# Mutating a nanobody against a DUF1508 domain-containing protein

## The starting design

The target was a DUF1508 domain-containing protein from Bacteroidota, possibly a single domain of it, and the binder was a 125-residue nanobody.

Target sequence: MKKPTYTIIEHEDGFNLRLLNENDELILGSTNYTTFKECEKFLATLKVHMCFQTNFCRTKNAKGKFGFEIRTCWDDLIAISNQYETRNEREEAMLEAFDSNKKAVFIYGKHPIQKPISLMHCA

Starting nanobody: EVQLQASGGGFVQPGGSLRLSCAASGYTFSRYSIGWFRQAPGKEREFVSAINLGSGGGTYYADSVKGRFTISRDNSKNTVYLQMNSLRAEDTATYYCAPFFPFFLEYGLDLEDYWGQGTQVTVSS

Predicted starting complex, target first:
Amino acid sequence: MKKPTYTIIEHEDGFNLRLLNENDELILGSTNYTTFKECEKFLATLKVHMCFQTNFCRTKNAKGKFGFEIRTCWDDLIAISNQYETRNEREEAMLEAFDSNKKAVFIYGKHPIQKPISLMHCA
Amino acid sequence: EVQLQASGGGFVQPGGSLRLSCAASGYTFSRYSIGWFRQAPGKEREFVSAINLGSGGGTYYADSVKGRFTISRDNSKNTVYLQMNSLRAEDTATYYCAPFFPFFLEYGLDLEDYWGQGTQVTVSS
Repeated sequence: MKKPTYTIIEHEDGFNLRLLNENDELILGSTNYTTFKECEKFLATLKVHMCFQTNFCRTKNAKGKFGFEIRTCWDDLIAISNQYETRNEREEAMLEAFDSNKKAVFIYGKHPIQKPISLMHCA
Repeated sequence: EVQLQASGGGFVQPGGSLRLSCAASGYTFSRYSIGWFRQAPGKEREFVSAINLGSGGGTYYADSVKGRFTISRDNSKNTVYLQMNSLRAEDTATYYCAPFFPFFLEYGLDLEDYWGQGTQVTVSS
């Protein structure tokens, strides 16, 4: 049976953490870290913060998409969610994130999932 | 919130140089990879350069700026710099610095709300 995952992905230039649901869909992700150890330390920090609903901050961007952020008690942004078309989808995703944090298994993958950073452009 | 302030823009002739600065709070600086992006009037925003979080962090450049631009950081001043040499007319744009989340292009995320004010660079004869 497939479970949600905390996946550390080696970008060509660093390490990036993502929480994926049981269907391998993005729930939330981190900034890019130089070393695996730094990214692994971030995972521990993220999991602790996601134990508290008050660290989940709802967002709506300039294009009207709904999302959420994980923030510290000092209001520092530590992770950004996927973006959703409706408020209800965002609320379901927040519950899924909270639940997945408890159940997720850790994967370190060298999946061929990113372009080189130099080729990332806004469409 | 997340606040990155870009500065150092101006007018310059083709072939000239400018150094842009991206100032952050110490807390913001210590938590994010920092990227430079630019947008010319009527065009989509594009990636210019990035520097990863952590010591010994990698630096990355769009093909259009490789060999001409250099990104660096000064941890004592919580500032990222973009040294722009051999400037061309096509480098004319508003330049922005922002927290860099590399997955945003992969998943089609819009991160413009995390960008600070930009700084104008104009390269003309």

Residues are numbered sequentially along each chain, not by an antibody scheme. All structures and changes in binding were computed, and none was checked by experiment.

The nanobody sat across the target's strands and adjoining loops. CDR1 and CDR2 hydrogen-bonded to target residues Thr31 through Thr34. CDR3 laid aromatic side chains against target Leu26, Ser30 and Ile80, and formed salt bridges with target Arg18 and Lys63. Each mutant was compared with the parent sequence, the best design up to that point.

## Y27M, S33N, S55T and F101M

These mutations, spanning all three CDRs, were predicted to be strongly deleterious. In the parent, binder Tyr27 rested on target Asp76, Ser33 hydrogen-bonded to target Thr31 and Asn32, Ser55 was peripheral, and Phe101 covered target Ser30, Thr31 and Ile80. Losing flat rings or crowding position 33 may have mattered, but the mutant could not be placed reliably.

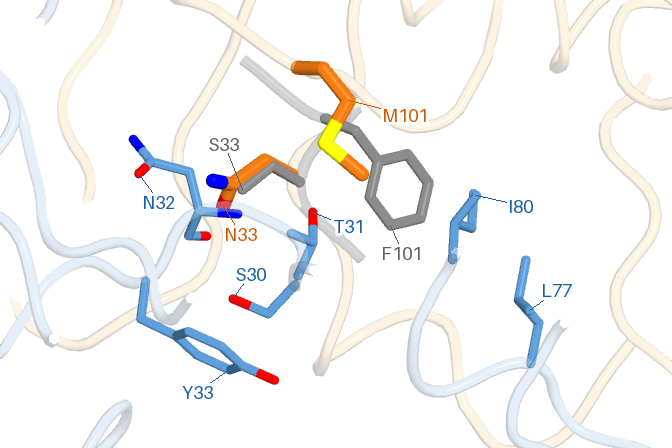
F101M and S33N overlaid on the parent's pose near target Ser30, Thr31, Asn32 and Ile80, with old side chains gray, new ones orange and target residues blue. Dashes in these pictures mark polar contacts in a single prediction; a bond that most other predictions lack is treated as absent in the text.

## S33T and L109A

A large loss was predicted for this pair, and the mutant's position was uncertain. Threonine added a branch where binder Ser33 met target Thr31 and Asn32, while alanine shortened the CDR3 side chain lying on target Gln83. Either could have spoiled the fit.

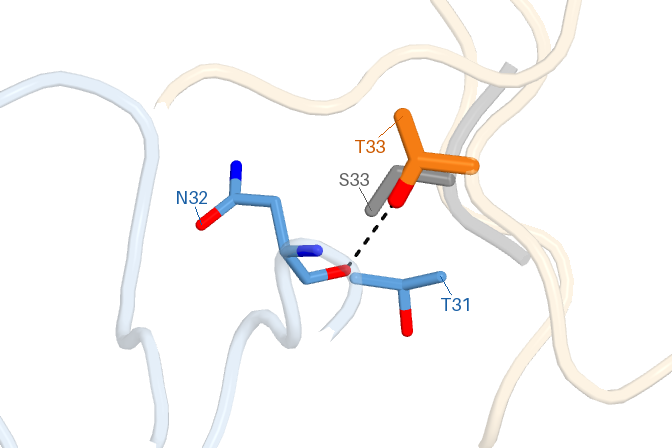
S33T beside target Thr31 and Asn32.

## A50S and F100L

Together these were predicted to be very deleterious. Binder Ala50 had no consistent target contact, whereas Phe100 touched target Ile117 and hydrogen-bonded through its backbone to target Thr31. The ring may have supported CDR3, though without a trustworthy pose this remained speculation.

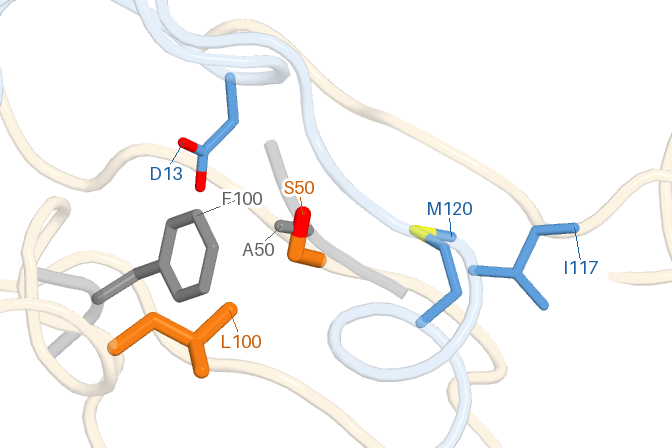
F100L and A50S near target Asp13, Ile117 and Met120.

## G57N, F101Y, F103Y and E106G

This mutant gave a large predicted loss. Binder Gly57 had only grazed the target, but Phe101 and Phe103 had packed against it, and Glu106 had paired with target Arg18. Glycine removed that charge, and the new hydroxyls may have lacked partners. No dependable pose emerged.

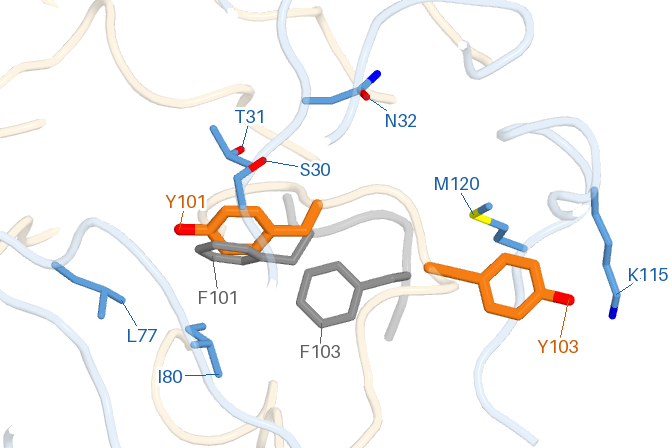
F103Y and F101Y overlaid on the parent's pose near target Ser30, Thr31, Leu77 and Ile80.

## F101Y and L105Y

These CDR3 mutations were also predicted to be highly deleterious, with no clear placement. Binder Leu105 had lain against target Met120, His121 and Cys122, where tyrosine might have been too bulky. Every mutant replacing Phe101 had fared badly, although each carried other changes.

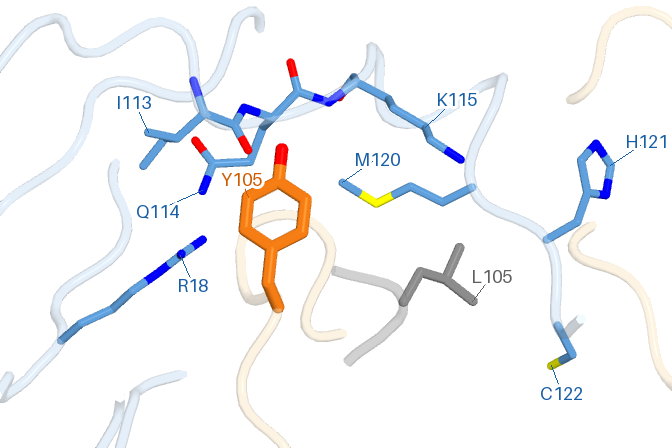
L105Y overlaid on the parent's pose near target Met120, His121 and Cys122.

## L53K, F103R, D110G and D113E

The prediction for this set was a large loss. It put positive charges where binder Leu53 had touched target Tyr33 and where Phe103 had touched target Leu26 and the like-charged Arg18. It also removed the salt bridge from binder Asp110 to target Lys63 and lengthened the side chain on target Asn61. These were plausible costs, but the pose was unresolved.

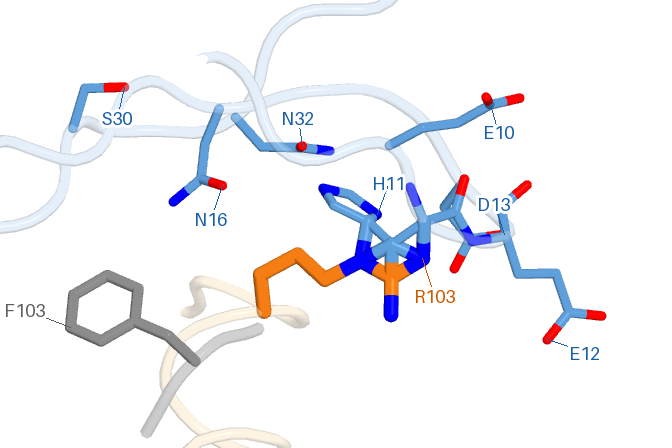
F103R near target His11, Asp13, Asn16 and Asn32.

## F100Y

Adding this hydroxyl in CDR3 was predicted to be beneficial. Binder Tyr100 kept the backbone hydrogen bond to target Thr31, while Ser33 and Leu53 gained hydrogen bonds to target Thr31 and Asn32, respectively. Packing on target Ile117 disappeared. The nanobody may have settled more closely against the target's Thr31 loop, since the hydroxyl itself showed no partner here. F100Y was carried forward.

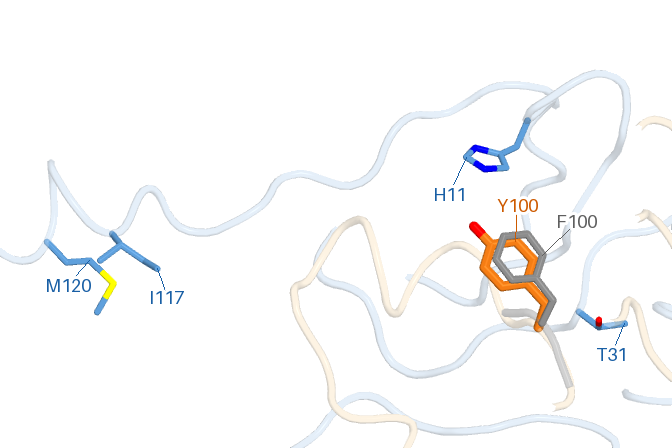
F100Y near target His11, Thr31, Ile117 and Met120.

## L53P

Proline at this CDR2 position was predicted to be neutral. It still packed on target Tyr33, but the backbone hydrogen bonds to target Asn32 and Thr34 vanished; proline has no amide hydrogen to donate. New bonds from binder Asn52 to target Thr34 and from Tyr100 to target Asp13 may have compensated. The parent sequence was retained.

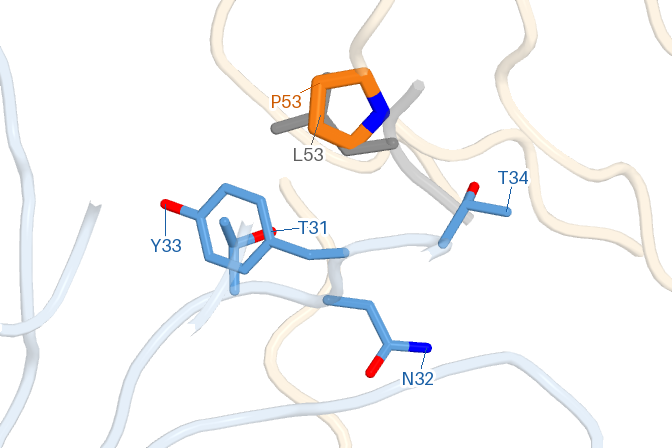
L53P beside target Asn32, Tyr33 and Thr34.

## G58N and P102L

A predicted loss followed these mutations. Binder Asn58 gained packing on target Thr34, but Leu102 touched only target His11, where proline had also reached Asn16, Thr31 and Asn32. Proline's compact ring may have held CDR3 in shape, though G58N could also have contributed.

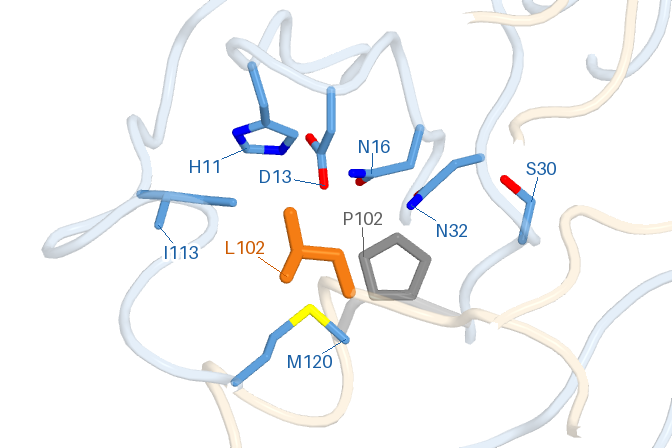
P102L near target His11, Asn16 and Asn32.

## Y32M and Y107L

Replacing both tyrosines was predicted to be deleterious. Binder Met32 lost the hydrogen bond to the backbone of target Leu77 and most of the packing there. Binder Leu107 kept target Leu26 but no longer reached Gln114. The thinner contact at either site might explain the result.

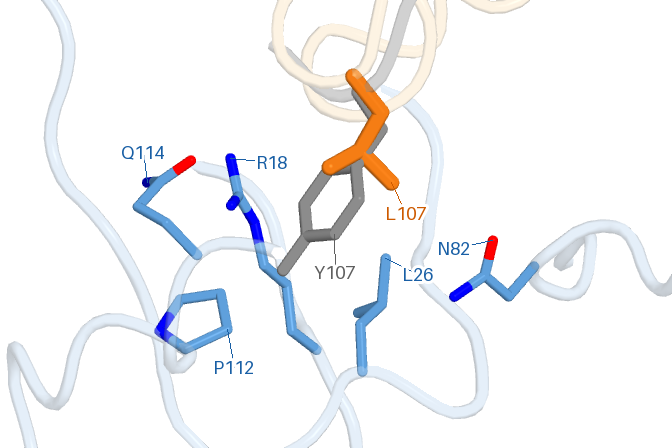
Y107L near target Arg18, Leu26 and Gln114.

## R31T, Y32I, F104L and L111R

This combination brought a predicted gain and became the parent sequence. Binder Ile32 gave up tyrosine's hydrogen bond to the backbone of target Leu77, but the new binder Thr31 supplied one and packed on target Asp76. Binder Leu104 preserved the contact with target Ile80. Binder Arg111 formed a salt bridge with target Glu69, where leucine had made no lasting contact. That charge pairing was an attractive explanation, but it was never tested alone.

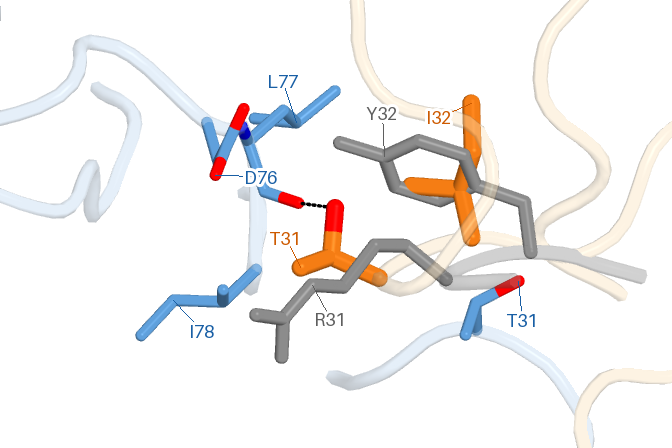
R31T and Y32I near target Thr31, Asp76 and Leu77.

## T31M

No appreciable change was predicted for this CDR1 mutation, and it was not kept. Binder Met31 lost the hydrogen bond to target Leu77 but packed on target Ile78 as well as Asp76. Extra nonpolar contact apparently offset the missing hydroxyl.

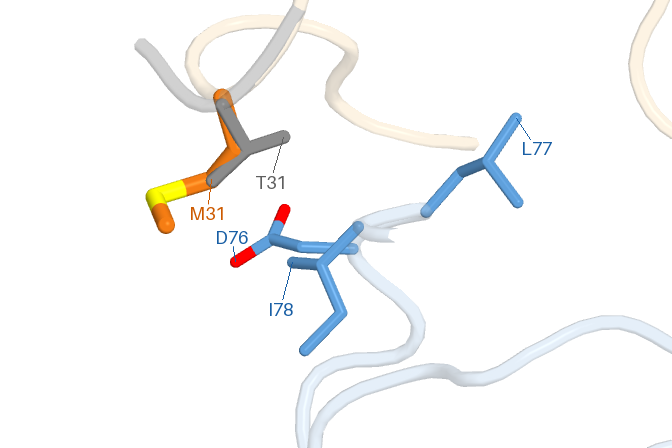
T31M beside target Asp76, Leu77 and Ile78.

## S33A and L53P

The pair was predicted to be beneficial, and both mutations were carried forward. Binder Ala33 lost serine's side-chain hydrogen bonds but kept the backbone bond to target Thr31, and Pro53 stayed on target Tyr33. Binder Thr28 and Asn52 gained hydrogen bonds to target Asp76 and Thr34, respectively.

L53P alone had been neutral in the predictions and had disrupted binder Ser33's bonds, so alanine may have suited the proline-containing interface better. That test used an earlier parent, however, so S33A could not take sole credit.

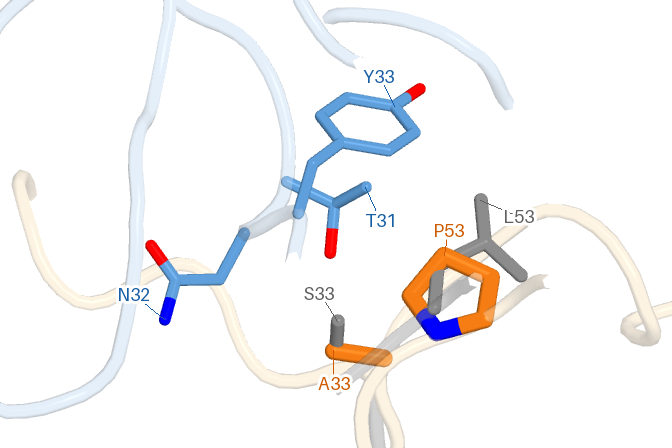
L53P and S33A beside target Thr31, Asn32 and Tyr33.

## E112S

This CDR3 mutation was predicted to be neutral and was set aside. Binder Glu112 had no persistent partner, and serine merely brushed target Ala62, suggesting that the position contributed little.

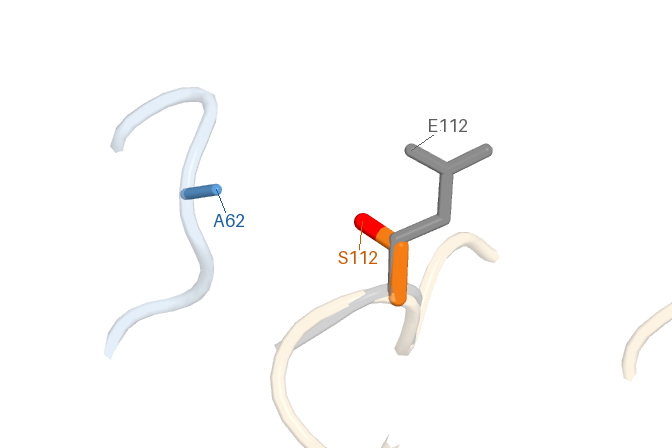
E112S near target Ala62.

## L109V

Valine left predicted binding essentially unchanged, so leucine stayed. Binder Val109 packed on target Asn82 as well as Gln83, and Gly108 gained a backbone hydrogen bond to target Gln83. The contacts did not explain why these additions brought no advantage.

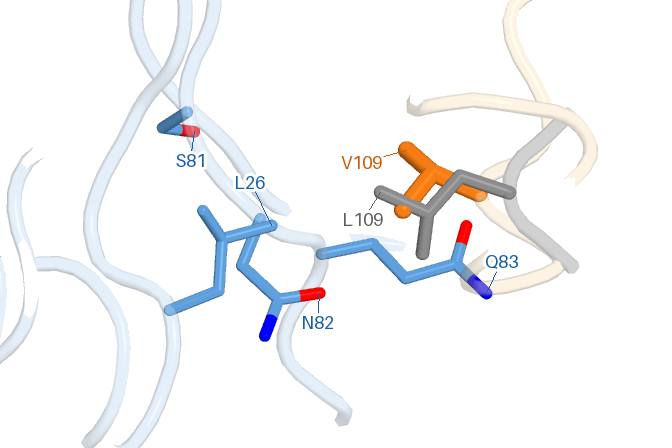
L109V beside target Asn82 and Gln83.

## I32Y, A33S, P53L and Y100N

Three reversions combined with Y100N produced a large predicted loss. Binder Tyr32 and Ser33 still contacted target Thr31, but Leu53 no longer held target Tyr33. Binder Asn100 kept a hydrogen bond to target Asp13 while losing the backbone bond to target Thr31, and Leu104 left target Ile80. The restored residues had worked with Tyr100 before, which cast suspicion on losing its ring, without proving it.

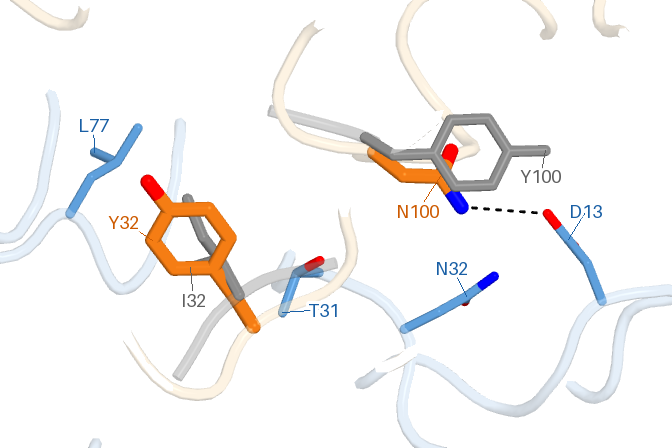
Y100N and I32Y near target Asp13, Thr31, Asn32 and Leu77.

## The final design

The best design carried R31T, Y32I, S33A, L53P, F100Y, F104L and L111R. It showed a large predicted gain over the start, with a confidently modelled interface.

Final nanobody: EVQLQASGGGFVQPGGSLRLSCAASGYTFSTIAIGWFRQAPGKEREFVSAINPGSGGGTYYADSVKGRFTISRDNSKNTVYLQMNSLRAEDTATYYCAPYFPFLLEYGLDREDYWGQGTQVTVSS

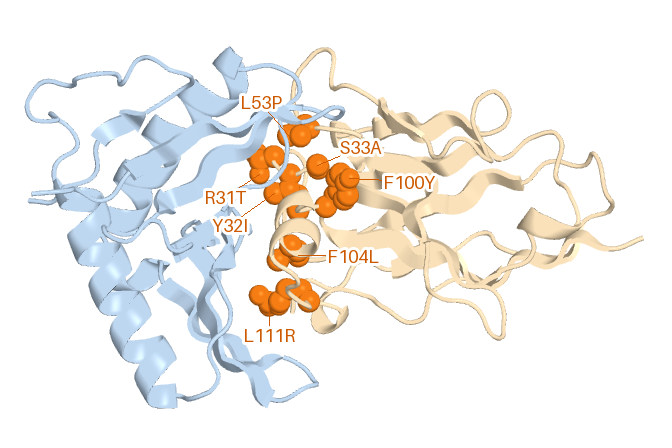
The final complex, with the target pale blue, the binder pale orange and side chains that differ from the start as orange spheres.

## What this target wants from a binder

The predictions favored backbone hydrogen bonds to target Thr31 from binder positions 33 and 100, with a small residue at 33 and tyrosine at 100, whose hydroxyl could reach target Asp13. Binder Asn52 and Pro53 covered the neighboring target Asn32, Tyr33 and Thr34.

They also favored nonpolar and aromatic side chains over target Leu26, Leu77 and Ile80, supplied by binder Phe101, Phe103, Leu104, Tyr107 and Tyr114, with Pro102 against target Asn32. Complementary charges surrounded this patch: binder Glu106 for target Arg18, Asp110 for target Lys63, and Arg111 for target Glu69.

Binder positions 31, 109 and 112 tolerated the substitutions tried singly. The predictions argued against enlarging residue 33, removing the ring at 100, replacing Phe101, Pro102 or Phe103, and deleting the acidic partners in CDR3, although all these warnings came from mutants with several changes.